Holding a Surface of Leucine, Tryptophan and Opposed Charges

How does a small protein grip a surface that is greasy in one place and charged in the next? That is the problem posed by this target, an immunity protein 63 domain-containing protein from Actinoplanes. Every structure and every verdict below is a model's prediction; none is an experimental result.

Target sequence: MFKRDAGPSALEREIRRLGALIGAEESDLVSFEHRDGGRPCVAVDEDGVYRWWVTERGRELEHRETRDRDEILYWSLAYTTWTMGGAWALRHPVAGEEQRVARWRKQFELLGVLNPDWPSRCRAELITKLSPAHLPEGGIPPADDRRD

Starting binder, 72 residues: GKFEKARREAEKFARQNGFDDIEFKEPEGNEFPAYLRDKKNPKRRVYVKIRYDPELDKAAILHLYFLDDSSQ

Folding the sequences together gives this model.
């Protein structure tokens, strides 16, 4: 039996651990190796800088860097929960409700299992990306159940 | 077929978000990459990849990235 030269990084282990808490499958996770095709990739370099990047057809579509472990975890699990929410919404259509609303509701639920601050952060970021004219009827779902 | 379902998903997203131009790229199995643009605001671009799920015979957005067009 051959021993691998390097095991998974601490970053990879933590992302996998968090994914397991919400039932993520391997295909729901970010890639821990460089891959083309739109799936986010994550790594940490020798200087302790976390990188999150996306390539498609040889072009870099997005690139983020941070030294903050909580940031790279949030970026990674926001992707995972959005992916899982999409699969869930596809299987559970609600008459009269846009699919994206069900997707976001599930994403916020899953994020909340991992970190109580992540759903409201994710919701706030979504609000800044959508034009007010293109919001769904009824608005973006609430990020948590507490009203006060 | 599966492309038609993927196209309908891209068109739905475009309408919901104010994009009026869709450029599909070469499909990859059940995955259908496309770029969406707003002709009146050409800096505003989105990359989507739509995945067809053969078990459900349905399509959904797999990847979605709002792009900075300074790299064009």

The target's helices present Trp82 and Leu90 among the positive charges of Arg91, Arg100, Arg103 and Lys129. Its strands add Trp52, Glu56, Arg59 and Leu61. A binder must therefore match grease with grease and charge with opposite charge, often with neighbouring side chains. The best design so far is called the parent, and each mutant is compared with it.

1. Problem: Take K49L, E55Q, K58Y and L64V together. In the parent, strand residue Lys49 pairs with target Glu56 and hydrogen-bonds to the backbone of target Gly37. Loop residue Glu55 forms a salt bridge with target Arg91. Lys58 and Leu64, on the last strand, lie against target Leu90 and Trp82. Where does this mutant stand relative to the parent in predicted binding? Solution: Far behind the parent, which is kept. The model settles on no reliable placement for the mutant, so its new contacts cannot be read. Two charged partners are given up at once, which may contribute, but the four substitutions cannot be separated.

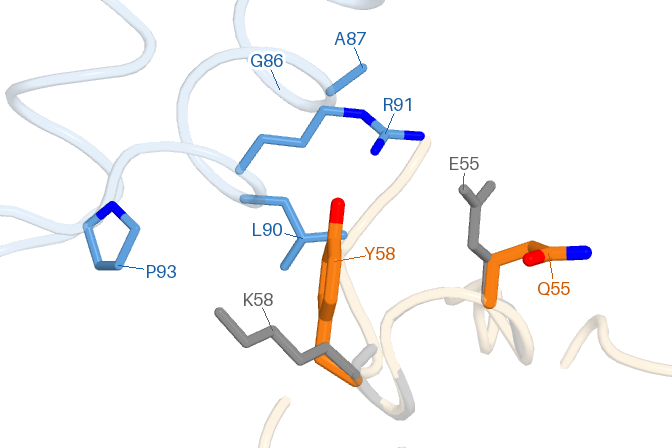
K58Y and E55Q, with target residues Gly86, Ala87, Leu90, Arg91 and Pro93; old side chains are gray, new ones orange and the target's residues blue. Each close-up shows one of several predicted models, with close polar atoms joined by dashes; the description keeps to bonds found in a majority of the models.

2. Problem: Now consider L56D, K58E, F66Y and S71N. Loop residue Leu56 covers target Leu90 and Arg91, while Lys58 lies on Leu90 and hydrogen-bonds to its backbone. Phe66, on the last strand, covers target Lys129, and Ser71, near the end of the chain, has no steady contact. Is this mutant a gain or a loss for predicted binding? Solution: Seemingly a loss, so the parent remains. Asp56 only grazes Leu90, and Glu58 holds nothing steadily. Tyr66 keeps Lys129, and Asn71 is as idle as the serine was. The likely reason is that two acids suit greasy Leu90 poorly, though no single substitution is isolated.

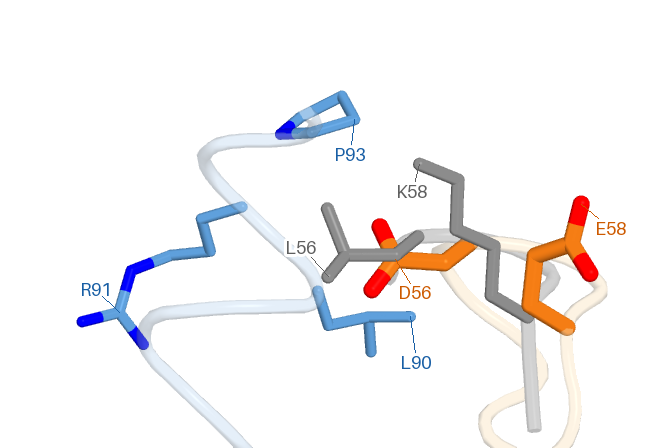
L56D and K58E, with target residues Leu90, Arg91 and Pro93.

3. Problem: The next mutant carries K25G, E55R, L56M and A60L. Loop residue Lys25 rests on target Arg57, Glu55 pairs with target Arg91, and Leu56 touches both Leu90 and Arg91. Ala60, on the last strand, sits on Leu90. Up, down or flat: what is the predicted change in binding? Solution: Down, and the parent is unchanged. Gly25 hardly reaches Arg57, and Arg55 finds no steady partner. Met56 keeps Arg91 but not Leu90, while Leu60 lies on target Gly86. A plausible cost is the reversed charge at position 55, since arginine cannot form a salt bridge with Arg91. The other three substitutions remain possible causes or may even mask a benefit.

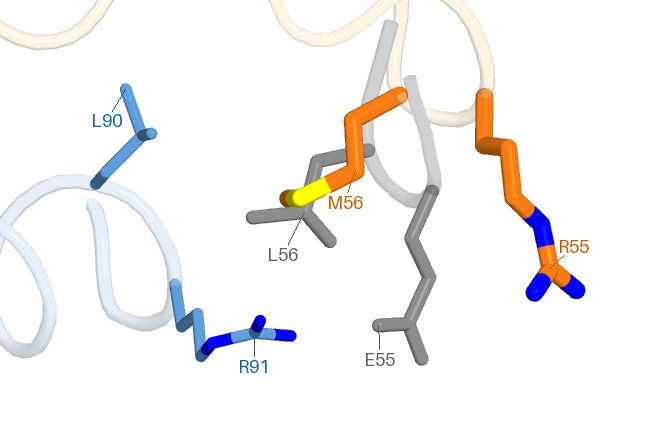
L56M and E55R, with target residues Leu90 and Arg91.

4. Problem: Here the substitutions are K49Y, K58I, H63N and Q72M. Lys49 pairs with target Glu56, and Lys58 sits on Leu90. His63, on the last strand, touches target Gly38, Arg39 and Tyr79, with hydrogen bonds to Tyr79 and to the backbones of Gly37 and Gly38. Gln72, the last residue, has no steady contact. Is the effect on predicted affinity positive, negative or null? Solution: Negative, most likely, and strongly so; the parent stands. Again the model offers no trustworthy placement, so the new contacts are unknown. Tyr49 has no positive charge to offer Glu56, which may matter, but the group cannot be untangled.

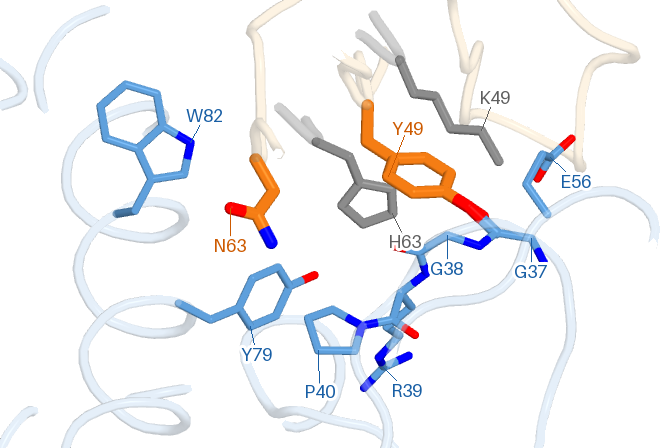
H63N and K49Y, with target residues Gly37, Gly38, Arg39, Pro40, Glu56, Tyr79 and Trp82.

5. Problem: A single substitution, K58W, replaces the lysine that lies on target Leu90 and hydrogen-bonds to its backbone. Would a large aromatic ring do better there? Where does the mutant stand against the parent in predicted binding? Solution: Behind it, so lysine stays. Trp58 does cover Leu90 and also reaches target Pro93, yet binder Leu56 loses Arg91 and His63 loses Arg39 and the backbone of Gly37. The size of tryptophan may disturb these neighbours, though the contacts do not prove it.

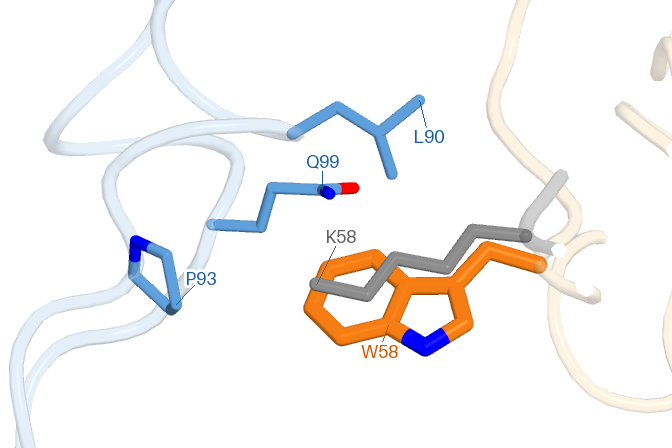
K58W, with target residues Leu90, Pro93 and Gln99.

6. Problem: K25V changes one loop residue. Lys25 rests on target Arg57, a positive side chain against another positive one. Is removing the charge a predicted gain or a loss? Solution: Seemingly neither, and the parent is retained. Val25 still rests on Arg57. The likely reading is that lysine's charge was doing little useful work beside another positive charge.

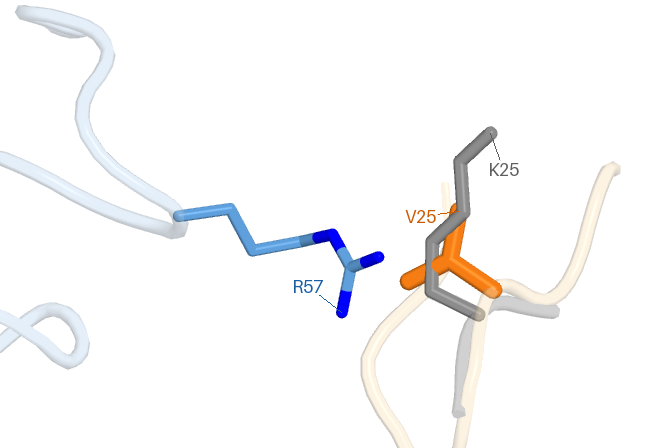
K25V, with target residue Arg57.

7. Problem: This mutant combines K12A, G18A, E28L and L56A. On the first helix, Lys12 only grazes target Gln99, and in the loop after it Gly18 only grazes target His134. Loop residue Glu28 lies near target Glu56, a like charge, and Leu56 covers Leu90 and Arg91. Does predicted binding go up, down or stay flat? Solution: Down, with the parent unchanged. Ala12, Ala18 and Leu28 have no steady contact, and Ala56 just brushes Leu90. Binder Gln16 gains a hydrogen bond to target Arg100, but Lys25 leaves Arg57. Alanine is probably too small to replace Leu56's cover, although the other substitutions share the result.

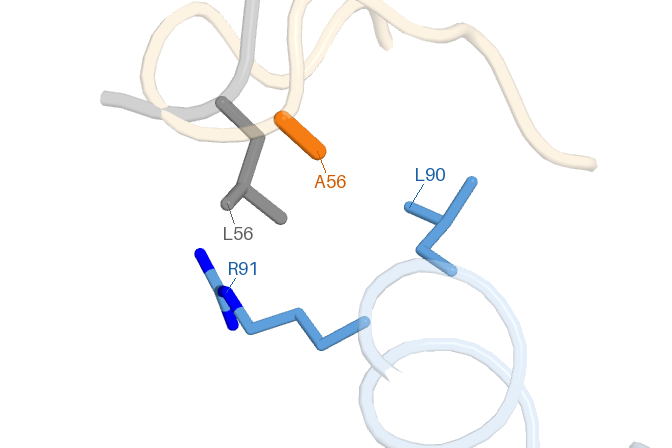
L56A, with target residues Leu90 and Arg91.

8. Problem: A60L stands alone. Ala60, on the last strand, touches target Leu90 with a very small side chain. Is a larger greasy one positive, negative or null for predicted affinity? Solution: Positive, most likely, and this mutant becomes the new parent. Leu60 keeps Leu90 and adds target Gly86. The probable reason is size: leucine covers more of this nonpolar patch than alanine can. Because nothing else changes, the predicted gain belongs to this substitution.

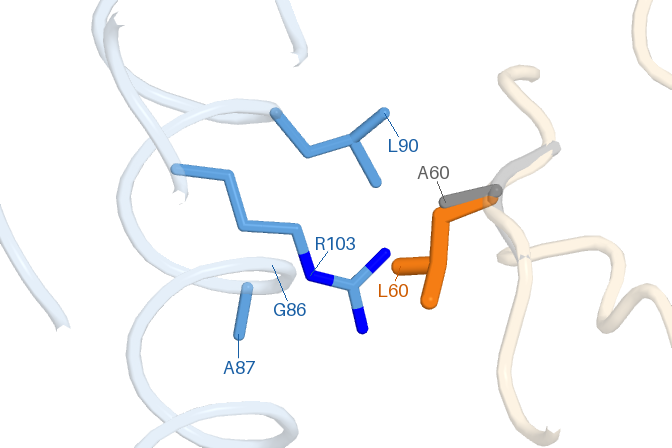
A60L, with target residues Gly86, Ala87, Leu90 and Arg103.

9. Problem: With Leu60 in place, try K25R, L56M, L64V and F66W. In this parent Lys25 rests on target Arg57, Leu56 on Leu90, Leu64 on Trp82, and Phe66 on Lys129. Where does the mutant stand relative to the parent in predicted binding? Solution: Level with it, so the parent is kept. Arg25 loses its steady contact, but Met56 covers Leu90 and Arg91, Val64 holds Trp82, and Trp66 holds Lys129. The new side chains at 56, 64 and 66 remain largely nonpolar, which probably explains the tolerance, although opposing effects could also cancel.

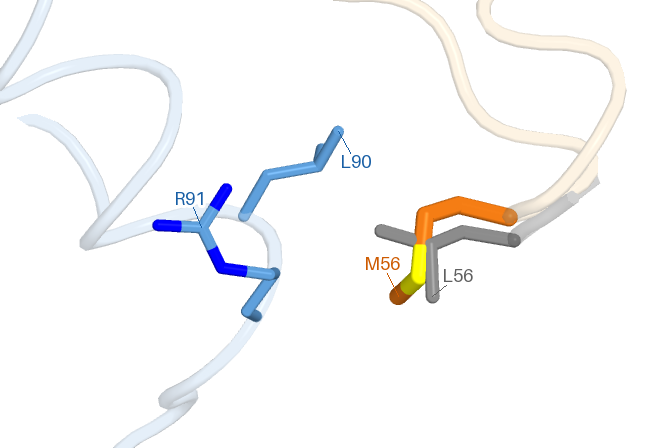
L56M, with target residues Leu90 and Arg91.

10. Problem: The next set is N17D, Y47F, D53E and S71N. Asn17, on the first helix, only grazes target Arg100, Leu130 and His134. Tyr47, on a middle strand, covers target Glu56 and Leu61 and hydrogen-bonds to Glu56. Asp53 just brushes Leu90, and Ser71 is idle. Is the mutant a predicted gain or a loss? Solution: Seemingly a gain, and it becomes the parent. Asp17 forms a salt bridge with Arg100, touches Leu130 and hydrogen-bonds to the backbone of target Ser131. Phe47 keeps its cover without the hydrogen bond, Glu53 settles on Leu90, and Asn71 stays idle. Opposite charges at Asp17 and Arg100 offer a likely reason, but the four substitutions share the credit.

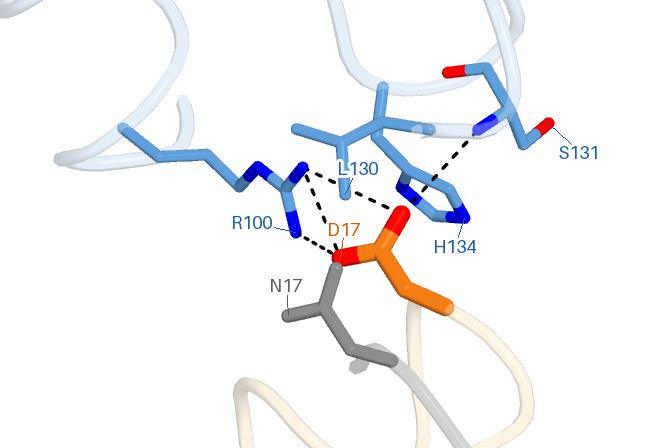
N17D, with target residues Arg100, Leu130, Ser131 and His134.

11. Problem: From this new parent come F47M, L62E, L64F and F66L. Phe47 covers target Glu56 and Leu61, Leu62 only grazes Trp82 and Arg103, Leu64 lies on Trp82, and Phe66 covers Lys129 and Leu130. Up, down or flat in predicted binding? Solution: Down, by a wide margin, and the parent stays. Met47 and Phe64 keep their target neighbours, and Glu62 gains a backbone hydrogen bond to Trp82. Leu66, however, has no steady contact. The smaller, non-aromatic side chain may fail to cover Lys129 and Leu130, but the blame cannot be assigned to it alone.

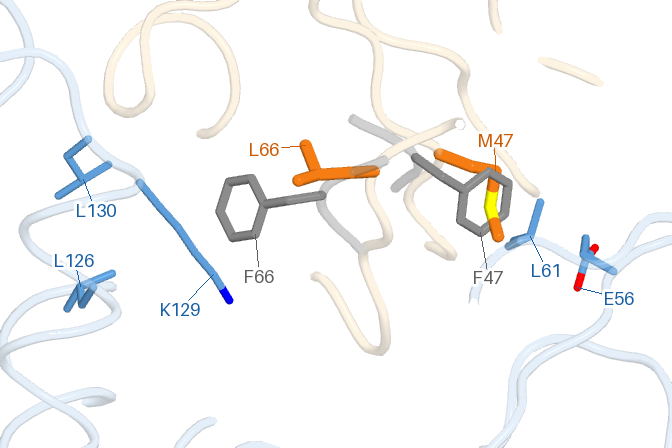
F47M and F66L, with target residues Glu56, Leu61, Leu126, Lys129 and Leu130.

12. Problem: D17E lengthens one acid. Asp17 pairs with target Arg100, touches Leu130 and hydrogen-bonds to the backbone of Ser131. Is the longer side chain positive, negative or null for predicted affinity? Solution: Null, most likely, so aspartate is kept. Glu17 makes all three of the same contacts. Both residues carry a negative charge, which is probably what matters most opposite Arg100.

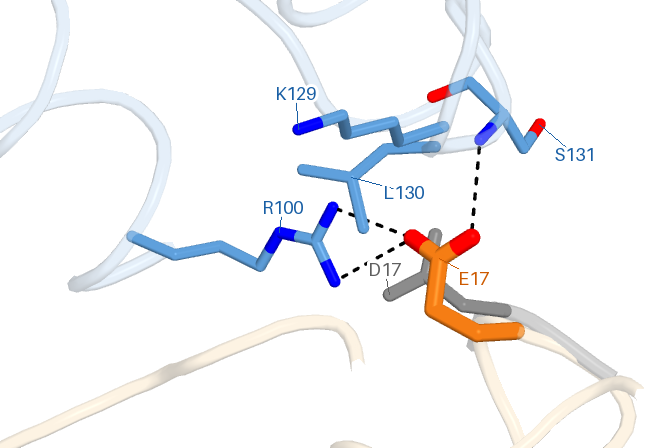
D17E, with target residues Arg100, Lys129, Leu130 and Ser131.

13. Problem: L67P alters the loop just after the last strand, where Leu67 lies on target Leu61. Where does the proline mutant stand relative to the parent in predicted binding? Solution: Level with it, and the parent is unchanged. Pro67 still covers Leu61. Both side chains are nonpolar, so either plausibly suits this greasy neighbour.

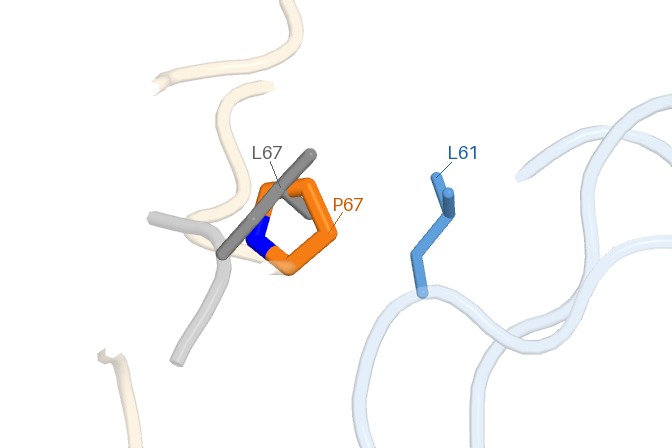
L67P, with target residue Leu61.

14. Problem: Consider P27G, P33L, L60R and L64M. Pro27, in a loop, only grazes target Arg57, and Pro33, on a strand, only grazes Glu56 and Arg57. Leu60 covers Gly86 and Leu90, and Leu64 covers Trp82. Is this a predicted gain or a loss? Solution: Seemingly a loss, so the parent remains. Gly27 has no steady contact, Leu33 sits more firmly on Glu56 and Arg57, and Met64 keeps Trp82. Arg60 keeps Leu90 but comes near target Arg103. That meeting of two positive charges is a likely cost, though the substitutions were not tested apart.

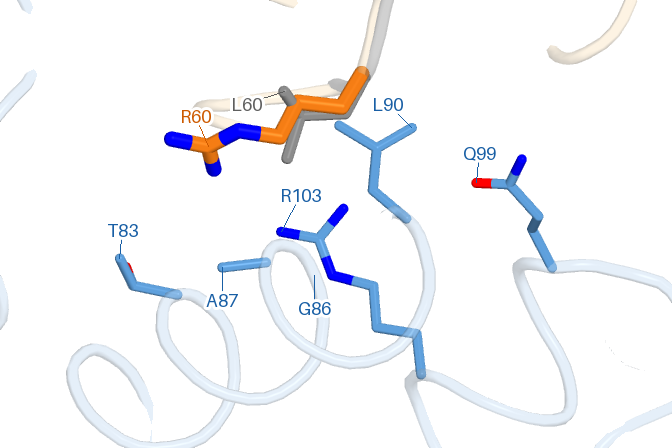
L60R, with target residues Thr83, Gly86, Ala87, Leu90, Gln99 and Arg103.

15. Problem: K58L returns to the lysine that lies on target Leu90 and hydrogen-bonds to its backbone. What if a greasy side chain of moderate size replaces it? Is predicted binding up, down or flat? Solution: Flat, and the parent keeps its lysine. Leu58 still covers Leu90 but lacks the hydrogen bond. Nonpolar contact with Leu90 may make up for that loss.

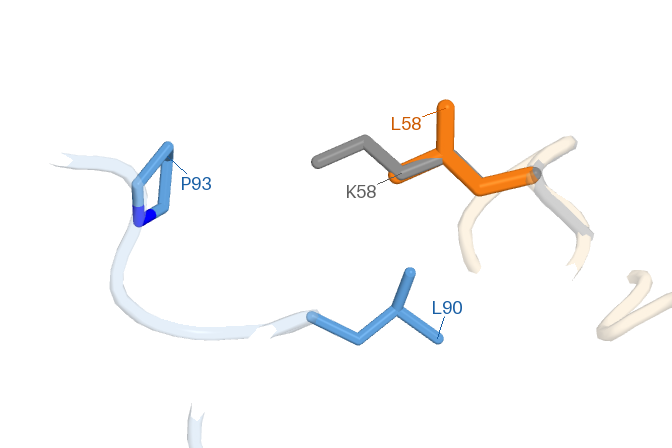
K58L, with target residues Leu90 and Pro93.

16. Problem: Now take P33E, H63W, L64V and F66L. Pro33 grazes target Glu56 and Arg57. His63 touches Gly38, Arg39 and Tyr79 and hydrogen-bonds to the backbone of Gly38. Leu64 covers Trp82, and Phe66 covers Lys129 and Leu130. Is the set positive, negative or null for predicted affinity? Solution: Negative, most likely, and heavily so; the parent stands. Glu33 lies near Glu56, a like charge. Trp63 shifts to Tyr79 and Trp82, leaving Gly38 and Arg39, while Val64 and Leu66 hold nothing steadily. Smaller side chains at 64 and 66 probably cover less, but the group hides each share.

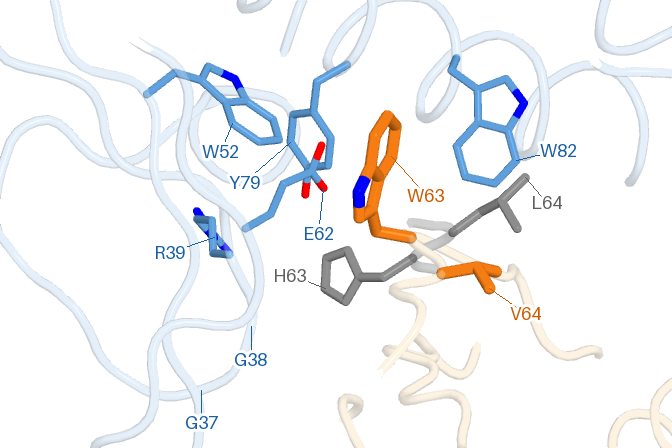
H63W and L64V, with target residues Gly37, Gly38, Arg39, Trp52, Glu62, Tyr79 and Trp82.

17. Problem: This mutant carries D17M, A59F, L64W and F66E. Asp17 pairs with target Arg100, touches Leu130 and hydrogen-bonds to the backbone of Ser131. Ala59, on the last strand, only grazes Leu90 and Gln99. Leu64 covers Trp82, and Phe66 covers Lys129 and Leu130. Where does the mutant stand in predicted binding? Solution: Behind the parent, which is retained. Met17 keeps Leu130 and gains a backbone hydrogen bond to target His134, but loses Arg100. Phe59 still only grazes its neighbours, Trp64 keeps Trp82, and Glu66 barely meets Lys129. Uncharged methionine cannot form the salt bridge with Arg100, a likely part of the loss.

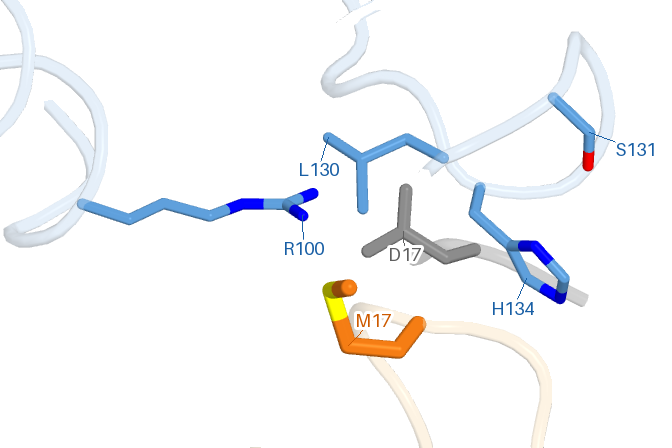
D17M, with target residues Arg100, Leu130, Ser131 and His134.

The overall best is therefore the parent that emerges from the tenth mutant, carrying A60L, N17D, Y47F, D53E and S71N. It is predicted to bind better than the starting design.

Final binder: GKFEKARREAEKFARQDGFDDIEFKEPEGNEFPAYLRDKKNPKRRVFVKIRYEPELDKALILHLYFLDDSNQ

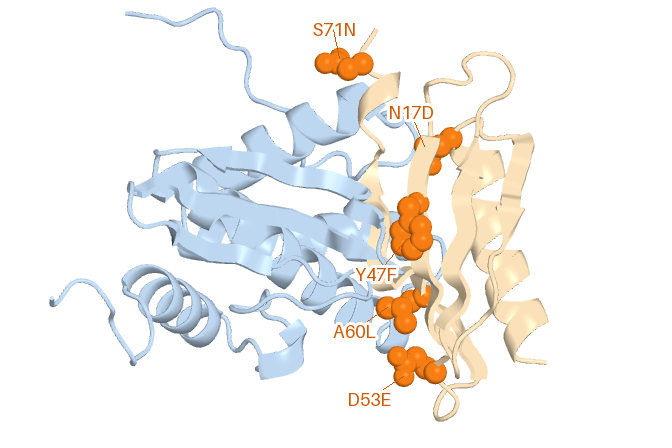
The whole final complex, with the target pale blue, the binder pale orange and the side chains that differ from the start shown as orange spheres.

What does this target want from a binder? The predictions most clearly favor leucine at position 60, against target Gly86 and Leu90; arginine there appears in a losing group. At position 17 they favor an acid facing target Arg100, with aspartate and glutamate about equal.

Position 58 accepts lysine or leucine over target Leu90, while tryptophan alone is predicted to weaken binding. Position 56 appears to need a greasy side chain of fair size: methionine gives mixed results in groups, and alanine and aspartate occur only in losing ones. Position 66 seems to favor an aromatic ring over Lys129 and Leu130, though tyrosine also appears in a losing group. Position 64 calls for nonpolar cover on Trp82, and none of its replacements is predicted to improve on leucine.

Keeping Lys49 near Glu56, Glu55 near Arg91 and His63 near Gly38 is prudent, since every group that changes them loses. None of the three is tested alone, however, and the contact between Glu55 and Arg91 can vanish without a predicted cost. Positions 25 and 67 are more forgiving: valine and proline, respectively, are tolerated. Above all, the predictions advise against placing acids on Leu90 or positive charges beside the target's arginines without a compensating contact.